# An antibody Fv against a bacterial DUF4304 protein

An arginine on one of the target's strands sat at the heart of this site, with a loop on one side and helices on the other. The target was a bacterial DUF4304 domain-containing protein, possibly just one domain of it. All structures and binding effects here were inferred by computation, not observed.

Target sequence: MSDYTEEIHVVGNHLESLVAEWYELQGYFIRRNVKVGKRPRGGYECELDVVGFHPEQRSLVQIEPSLDAHTWTKREARYSKKFEAGRKYIPGLFPSMAIPEEAIDQIALFVYGGKSRDCIAGGRVILIRDFMEEIRAGIRDRRVARAAIPERFPLLRTLQFAAEYWERQEPR

Starting Fv: VH: QVQLVESGPGRVKPSQTLSLTCTVSGDSISFPSILWNWIRQPAGKELEWIGRINGNGIAKYNPSLKSRVTISVDRSKNEFSLTLNSVTAADTAVYFCGRSTGIRAIGYWGQGTLVTVSS VL: AIQMTQSPSTLSASVGDRVTITCRASQDITRRLAWYQQKPGKAPKLLIYDASKLRSGVPTRFSGSGSGTEFTLTISSLQPDDFASYYCQQYYDGFTFGRGTKVEIK

Structure prediction before any mutation:
Amino acid sequence: MSDYTEEIHVVGNHLESLVAEWYELQGYFIRRNVKVGKRPRGGYECELDVVGFHPEQRSLVQIEPSLDAHTWTKREARYSKKFEAGRKYIPGLFPSMAIPEEAIDQIALFVYGGKSRDCIAGGRVILIRDFMEEIRAGIRDRRVARAAIPERFPLLRTLQFAAEYWERQEPR
Amino acid sequence: QVQLVESGPGRVKPSQTLSLTCTVSGDSISFPSILWNWIRQPAGKELEWIGRINGNGIAKYNPSLKSRVTISVDRSKNEFSLTLNSVTAADTAVYFCGRSTGIRAIGYWGQGTLVTVSS
Amino acid sequence: AIQMTQSPSTLSASVGDRVTITCRASQDITRRLAWYQQKPGKAPKLLIYDASKLRSGVPTRFSGSGSGTEFTLTISSLQPDDFASYYCQQYYDGFTFGRGTKVEIK
């Protein structure tokens, strides 16, 4: 007897990769697509997109990037589940560190947004324009010839080239 | 020990710009998950959150003040600043700077500085 | 914006009394609520965060409870140092403070 089971395939995306590179450049250890809350019957309660730990700051970040264009109401329901799961399960991913739940910075990153909101489901909202400006500000003094971004960060290295050569030539 | 100290003029004339600086010691302003807040309190009145910024320059503002307020960070001086344009007597208050981790409670506060808006 | 309704606005009490202060949110804020103590001329001091978690160094006579829309700060046995104003603050969406409760000597 065959049993048809629908599997949800998690496909990494460029936005998640850029988030991971940016946080790794800042000294975070990054885990992506973290399945949490393993059920006795199988499966998991939730999947967290990006979880980072900064060993010097001893802090945790959970970043949930999305390309969705959903209403803020639909986003609220989705992110409530994501951020509740993060608060519940992320501390257990780092048991030897004894990191408290309140040290978790929870971020919803949206590409599409109309009226901006400050928070969603207890996490802070960042829109792509602000996120890209954060990256640009953090890399603008890194000259390609003198302070190259490591090759393991191809997205950031491409942005470093763009920041150096487009700013010099960019019309407004 | 984290300390925050507000500085700036104690008096500003109506229609001019209020500018304050918060100097941070005992912590680095550069960590992206630490948020640096401005809060004000008119005499005998409720506290009002003005806005916040992180060390990478991502700012958010109270919608009621957004058209007049700018918050900025100076990483080399370990400071962050408030600019409030076109002040009126309603802007007279004690101004506090504050530190929070992510969207959390404000765990560290400056002592506050009184700013009076008068001719 | 999320509004915080705090009651009572003023409370008269004697040393040793059990004091209860209430804060109501205009929408579900989960447990994203803090309580502050403020004495005249001083900055607020964080007492309770995440509705019920006591900040390090705060006396255990302070406790917080609630979730969703209704929250309570309790002082189990009022001490002379506790005569002050108390504020709740939500941090679920933006930052909004209650109007405060002044605890005065009876």

HC and LC mark the antibody's heavy and light chains, each numbered sequentially, and unmarked residues belong to the target. Every mutant was made from, and compared with, the working design, meaning the best so far.

## The helical face and the loop opposite

The first mutant was HC Asn56Val + HC Ile58Leu + LC Tyr92Phe + LC Asp93Asn. Both HC residues had touched Glu134, LC Tyr92 had hydrogen-bonded to Glu76, and LC Asp93 had formed a salt bridge with Arg117. The mutant was predicted to associate less readily. It had no reliable pose, so the loss could not be assigned to any one substitution.

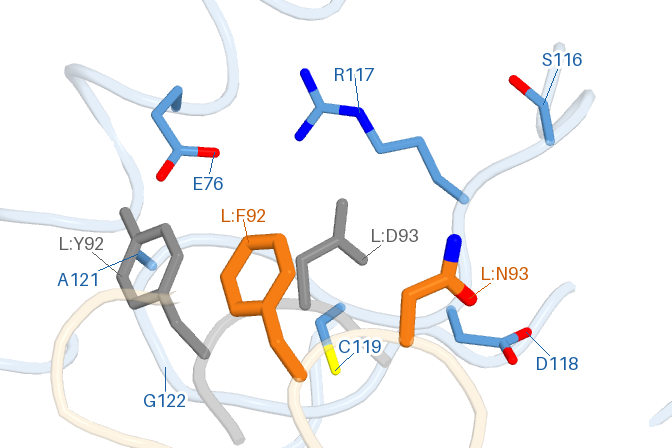
LC Tyr92Phe + LC Asp93Asn near Glu76, Arg117 and Cys119, with old side chains gray, new ones orange and target residues blue. The close-ups each come from a single predicted structure, whose polar contacts are dashed; a bond that most other predictions lack is treated as absent in the text.

Next came HC Phe31Tyr + HC Pro32Ile + LC Thr30Asp + LC Asp93Asn. In CDR-H1, HC Phe31 had rested on Gln57, and HC Pro32 had met Tyr28 and Arg124. LC Thr30 had no lasting contact, while LC Asp93 paired with Arg117. Predicted affinity improved, and this became the working design. HC Ile32 settled against Trp22, Tyr23, Gln26 and Glu134, plausibly burying aromatic surface that proline had missed. HC Tyr31 added a hydrogen bond to Glu56, LC Asn93 bonded to the Asp118 backbone, and LC Asp30 only grazed the target. Their separate contributions were unresolved.

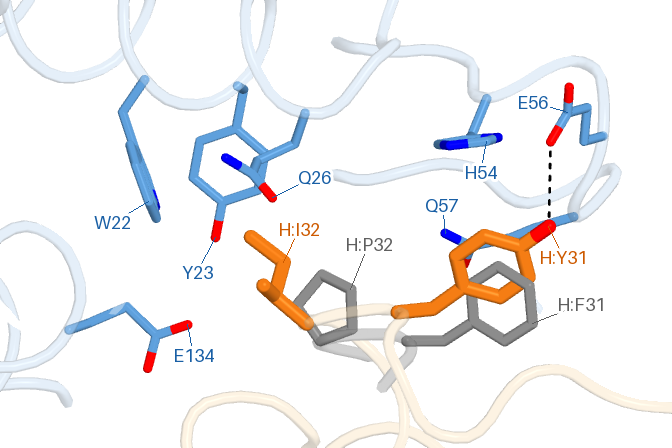
HC Pro32Ile + HC Phe31Tyr among Trp22, Tyr23, Gln26, Glu56 and Gln57.

HC Ile103Gln + LC Asp30Leu replaced a CDR-H3 residue lying on Cys119 and Arg124, and an aspartate brushing Arg87 and Ala121. In silico, affinity fell sharply. HC Gln103 kept the same neighbours, and LC Leu30 held no contact. A polar amide may have suited that packing site poorly, though losing the LC charge could also have mattered.

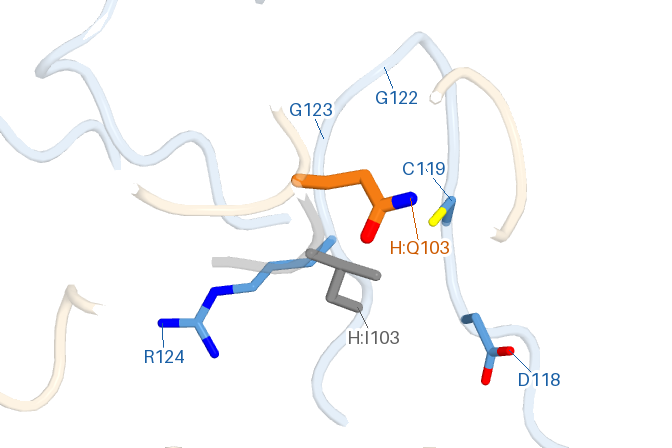
HC Ile103Gln beside Cys119 and Arg124.

HC Ile32Arg + LC Asn93Lys changed the residues touching the Trp22 patch and the Asp118 backbone. Modelled binding weakened greatly, and no dependable pose emerged. A long, charged arginine was probably hard to accommodate against the aromatic rings, but the lysine was not tested alone.

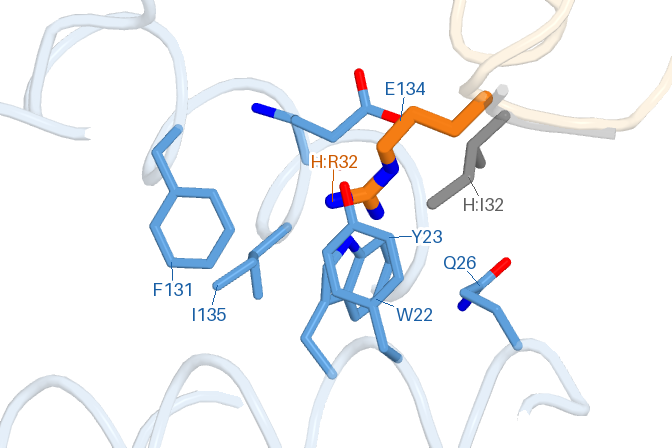
HC Ile32Arg laid onto the earlier pose, near Trp22, Tyr23 and Glu134.

## CDR-H1 and the light-chain contacts

HC Tyr31Val + HC Ile32Leu altered the contacts with Glu56 and Gln57 and with the Trp22 patch. Computed binding deteriorated. The pose shifted, and although HC Leu32 kept isoleucine's partners, HC Val31 could not hydrogen-bond to Glu56. Losing the ring and its hydroxyl may have outweighed the salt bridges gained elsewhere.

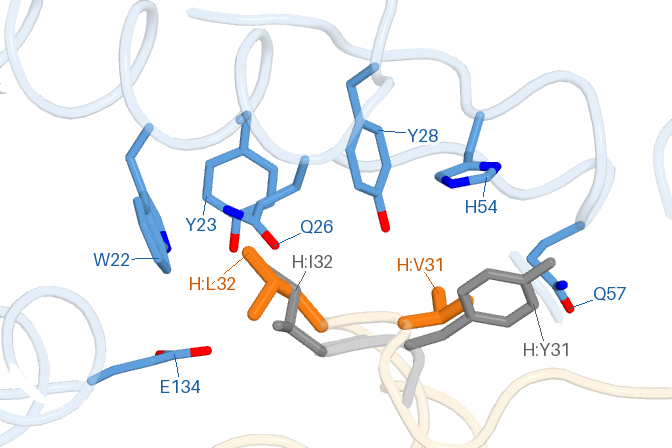
HC Ile32Leu + HC Tyr31Val near Trp22, Tyr23 and Gln57.

In HC Tyr31Thr + LC Tyr49Asp + LC Lys53His + LC Tyr92Met, the main contacts at stake were those of HC Tyr31 with Glu56 and Gln57, and LC Tyr92 with Glu76 and Arg117. LC Tyr49 had skimmed Glu102, and LC Lys53 was free. Predicted recognition was far poorer, with no trustworthy pose. Removing the hydrogen-bonding tyrosines was one possible cause.

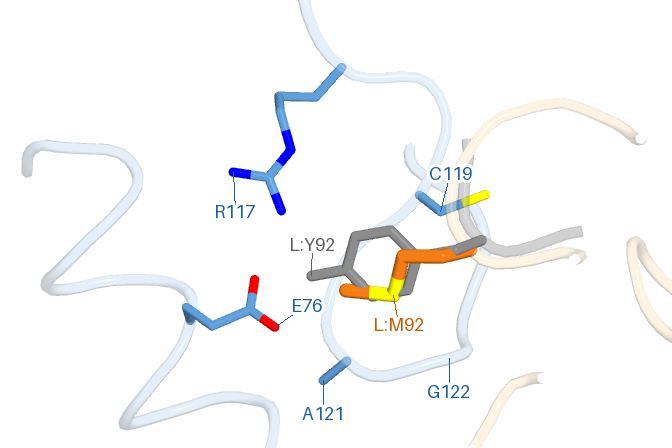
LC Tyr92Met near Glu76, Arg117 and Cys119.

HC Tyr31Phe + HC Ser33Pro + HC Arg104Tyr + LC Arg31Gln followed. The HC residues had hydrogen-bonded, respectively, to Glu56, to Tyr28 and Gln57, and to the Ile104 backbone, while LC Arg31 had no steady partner. This mutant was expected to associate far less readily. The new HC side chains offered only packing, and HC Ile32 slipped off Tyr23 and Gln26, suggesting that the polar contacts had helped seat CDR-H1.

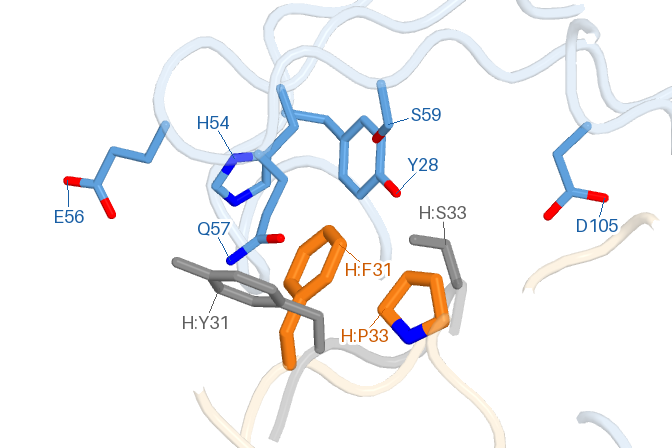
HC Tyr31Phe + HC Ser33Pro near Tyr28, His54, Glu56 and Gln57.

The next mutant was HC Ile103Pro + LC Tyr49Leu + LC Tyr92Arg + LC Gly94Glu. The old residues had met, in order, Cys119 and Arg124, Glu102 (faintly), Glu76 and Arg117, and the Asp118 region through a backbone hydrogen bond. Computed affinity was greatly diminished. LC Arg92 formed a salt bridge with Glu76, but HC Pro103 lost Cys119, and LC Glu94 brought a probably repulsive charge close to Asp118.

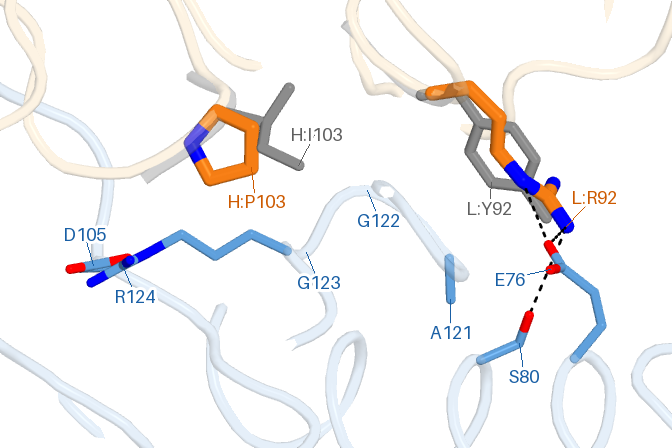
LC Tyr92Arg + HC Ile103Pro near Glu76 and Arg124, with the old binder laid onto the new pose.

HC Ser33Leu + LC Gly94Glu replaced the serine bonded to Tyr28 and Gln57 and the glycine bonded to Asp118. In silico, affinity dropped steeply, and no pose was convincing. Leucine's inability to make side-chain hydrogen bonds and repulsion from Asp118 were both plausible reasons.

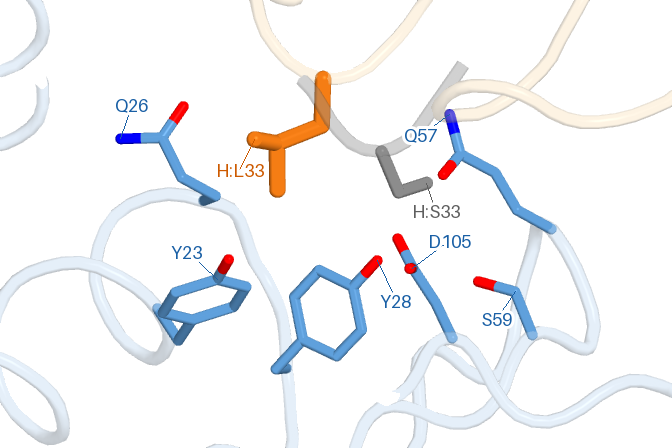
HC Ser33Leu among Tyr28, Gln57, Ser59 and Asp105.

## Around Cys119 and the CDR-H1 contacts

HC Ile58Asn + LC Arg32His changed an isoleucine on Glu133 and Glu134, and an arginine that bonded to the Gly122 backbone near the like-charged Arg87. Predicted binding held about steady, and the working design was kept. HC Asn58 traded packing for a hydrogen bond to Glu134, while LC His32 kept the backbone bond and met Cys119 and Ile120. New like-charge pairs elsewhere may have offset any gain.

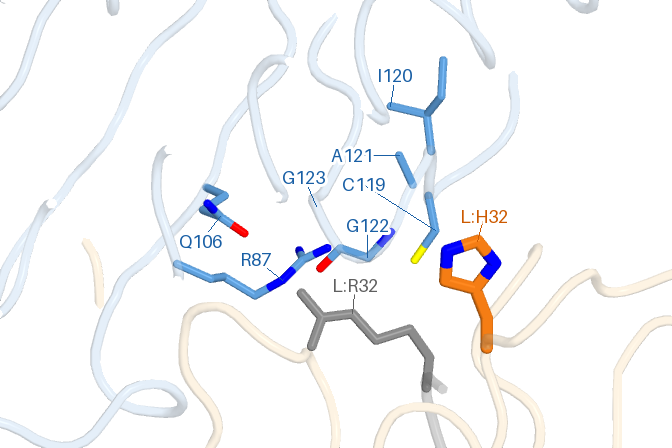
LC Arg32His near Arg87, Cys119, Ile120 and Gly122.

HC Ser33Asn + HC Ile103Leu revisited the hydrogen bonds to Tyr28 and Gln57 and the packing on Cys119 and Arg124. Modelled binding improved, and both substitutions were carried forward. HC Asn33 still bonded to Gln57, and HC Leu103 lay against Asp118 and Arg124. LC Arg32 now reached Cys119 and was clear of Arg87. Keeping one position polar and the other aliphatic probably allowed a finer fit.

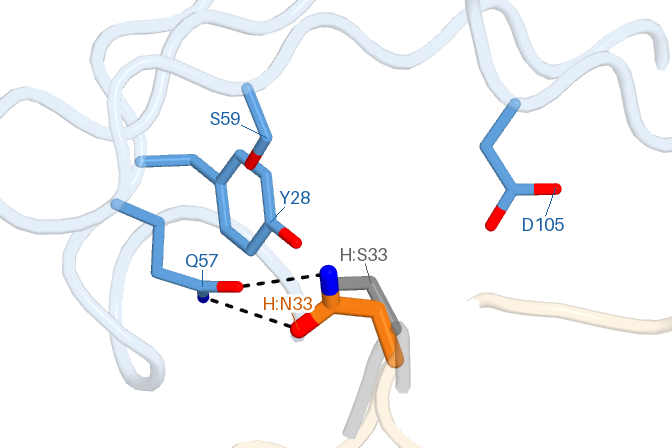
HC Ser33Asn near Tyr28, Gln57 and Asp105.

HC Ile32Leu + LC Asp30Asn replaced the isoleucine on Trp22, Tyr23 and Gln26 and an aspartate with no stable contact. Predicted recognition was much poorer. HC Leu32 exchanged Gln26 for Glu134, HC Tyr31 left His54, and HC Asn56 lost its bond to Glu134. Isoleucine's branching may have fitted better, as both leucine mutants suggested. Yet both mutants removing LC Asp30 also fared badly, and its contacts offered no explanation.

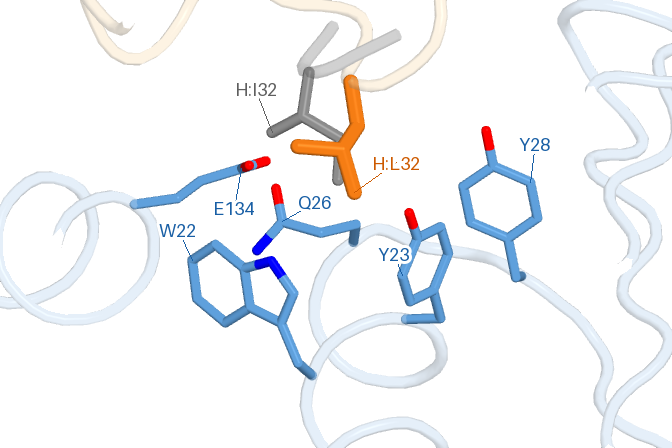
HC Ile32Leu against Trp22, Tyr23, Gln26 and Glu134.

HC Lys60Tyr + LC Asn93Tyr replaced a lysine salt-bridged to Asp118 and an asparagine lightly touching Ser116, Arg117 and Asp118. The mutant was predicted to associate less readily. HC Tyr60 met Asp118 and the Val125 backbone, and LC Tyr93 lay on Cys119. The pose shifted and packing was lost elsewhere, perhaps because the rings crowded this loop.

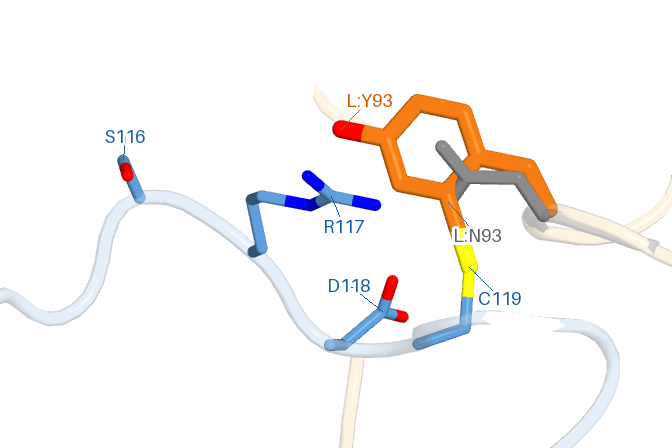
LC Asn93Tyr near Arg117, Asp118 and Cys119, with the old binder laid onto the new pose.

## CDR-H2 and the Glu134 helix

HC Asn54His + HC Leu103Gln + LC Ser56Ile + LC Tyr92Ile altered, in order, contacts with Glu134, with Asp118 and Arg124, with Glu101, and with Arg117 and Cys119. Computed affinity was greatly diminished, and no pose was reliable. The result fitted the earlier outcome with HC Gln103 but could not single it out.

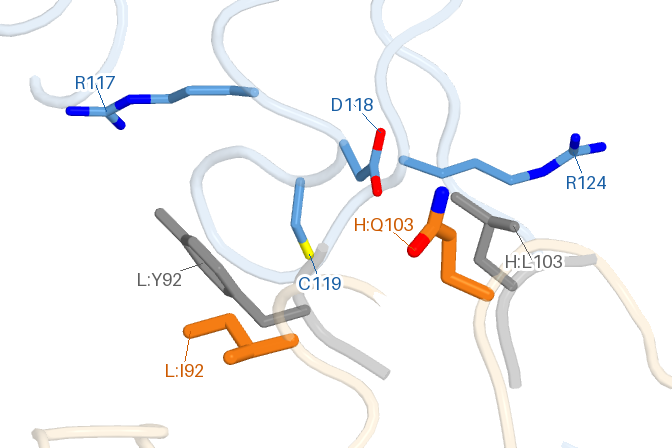
HC Leu103Gln + LC Tyr92Ile near Arg117, Cys119 and Arg124.

In HC Leu35Phe + HC Asn56Val, the leucine had lacked a steady partner, while the asparagine had bonded to Glu134 and touched Ala137. In silico, affinity rose, giving a new working design. HC Phe35 reached Arg124, whose flat, charged group suits an aromatic neighbour. HC Val56 covered Ala137 and Gly138, a small nonpolar patch. That valine had also appeared in the first, weaker mutant, so any benefit seemed to depend on its context.

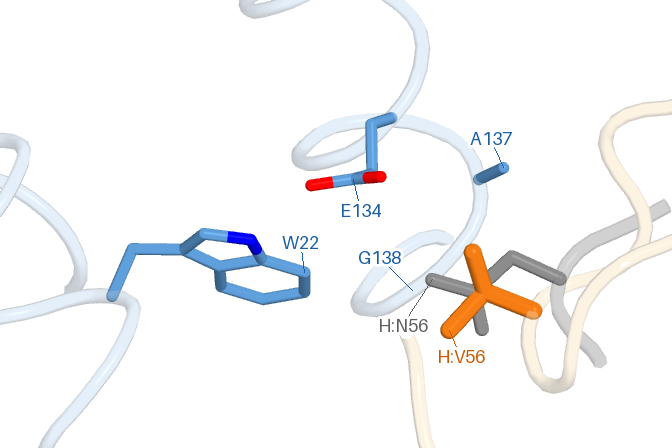
HC Asn56Val near Glu134, Ala137 and Gly138.

HC Gly55His + LC Arg31Ser changed residues that had no lasting target contact. Modelled binding weakened. HC His55 pressed on Glu134, HC Ile32 left it, and HC Asn33 switched from Tyr28 and Gln57 to Tyr23 and Asp105. The added bulk may have displaced CDR-H1.

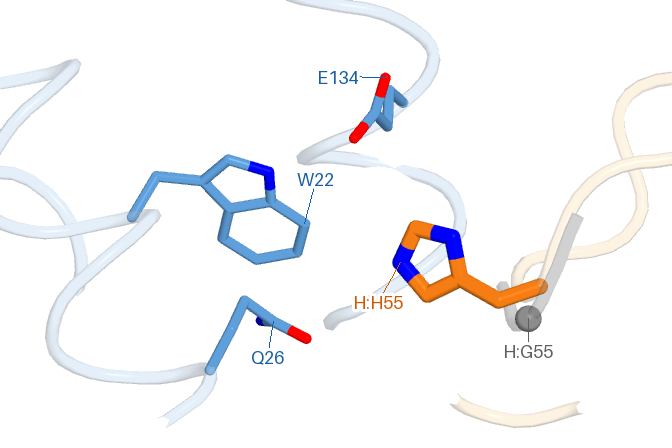
HC Gly55His near Trp22, Gln26 and Glu134.

HC Tyr31Thr + HC Val56Ala + HC Gly102Asp + LC Tyr49Asp replaced the tyrosine on His54 and Gln57, the valine on Ala137 and Gly138, a glycine skimming Asp105 and Arg124, and a free framework tyrosine. Computed binding deteriorated. The pose shifted, HC Thr31 hardly reached Gln57, HC Ala56 met Glu134 instead, and HC Asp102 sat close to Asp105. Reduced packing and charge repulsion probably both contributed.

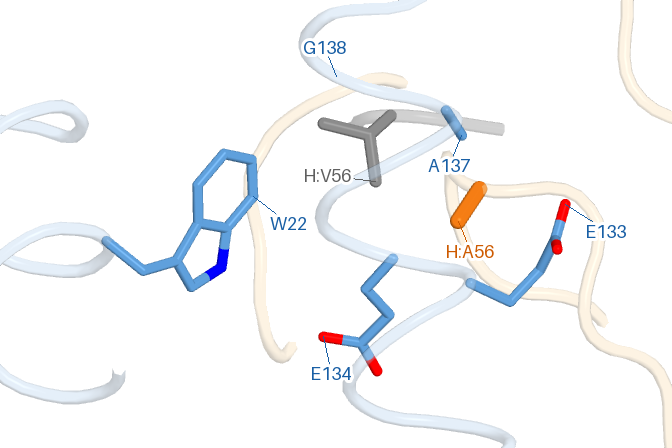
HC Val56Ala near Glu134, Ala137 and Gly138.

## What the predictions favor

The best design was the HC Leu35Phe + HC Asn56Val mutant, which also inherited HC Phe31Tyr + HC Pro32Ile + HC Ser33Asn + HC Ile103Leu + LC Thr30Asp + LC Asp93Asn. It was predicted to bind far better than the start, with a confidently modelled interface.

Final Fv: VH: QVQLVESGPGRVKPSQTLSLTCTVSGDSISYINIFWNWIRQPAGKELEWIGRINGVGIAKYNPSLKSRVTISVDRSKNEFSLTLNSVTAADTAVYFCGRSTGLRAIGYWGQGTLVTVSS VL: AIQMTQSPSTLSASVGDRVTITCRASQDIDRRLAWYQQKPGKAPKLLIYDASKLRSGVPTRFSGSGSGTEFTLTISSLQPDDFASYYCQQYYNGFTFGRGTKVEIK

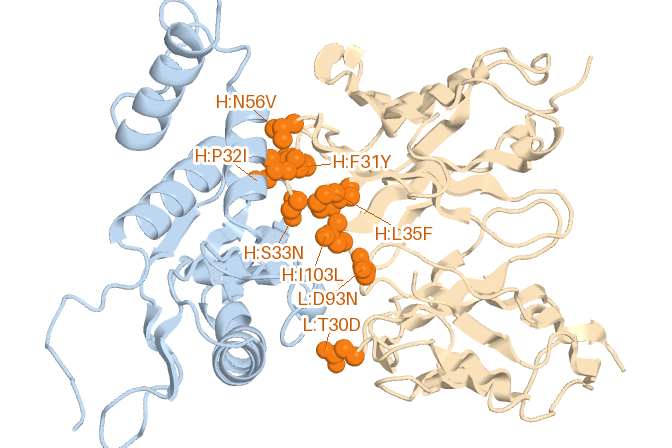
The whole final complex, with the target pale blue, the binder pale orange and side chains that differ from the start as orange spheres.

Because substitutions came in groups, the preferences at single positions remained inferences. The predictions favored an interface led by CDR-H1, with tyrosine at HC 31 against His54 and Gln57, isoleucine at HC 32 on Trp22 and Tyr23, and a small hydrogen-bonding residue at HC 33 facing Tyr28 and Gln57. Arg124 was best met by an aromatic ring at HC 35 and an aliphatic chain at HC 103. The Glu134 helix suited HC Asn54 as a hydrogen-bond partner, with HC Val56 and HC Ile58 packing nearby. LC Arg32, LC Tyr92 and LC Asn93 held the loop around Cys119.

The predictions disfavored acidic side chains beside Asp105 or Asp118, added bulk at HC 55 or LC 93, glutamine or proline at HC 103, and replacement of HC Tyr31, HC Ile32 or LC Tyr92. LC Asp30 also looked worth keeping, though it showed no clear role at the interface.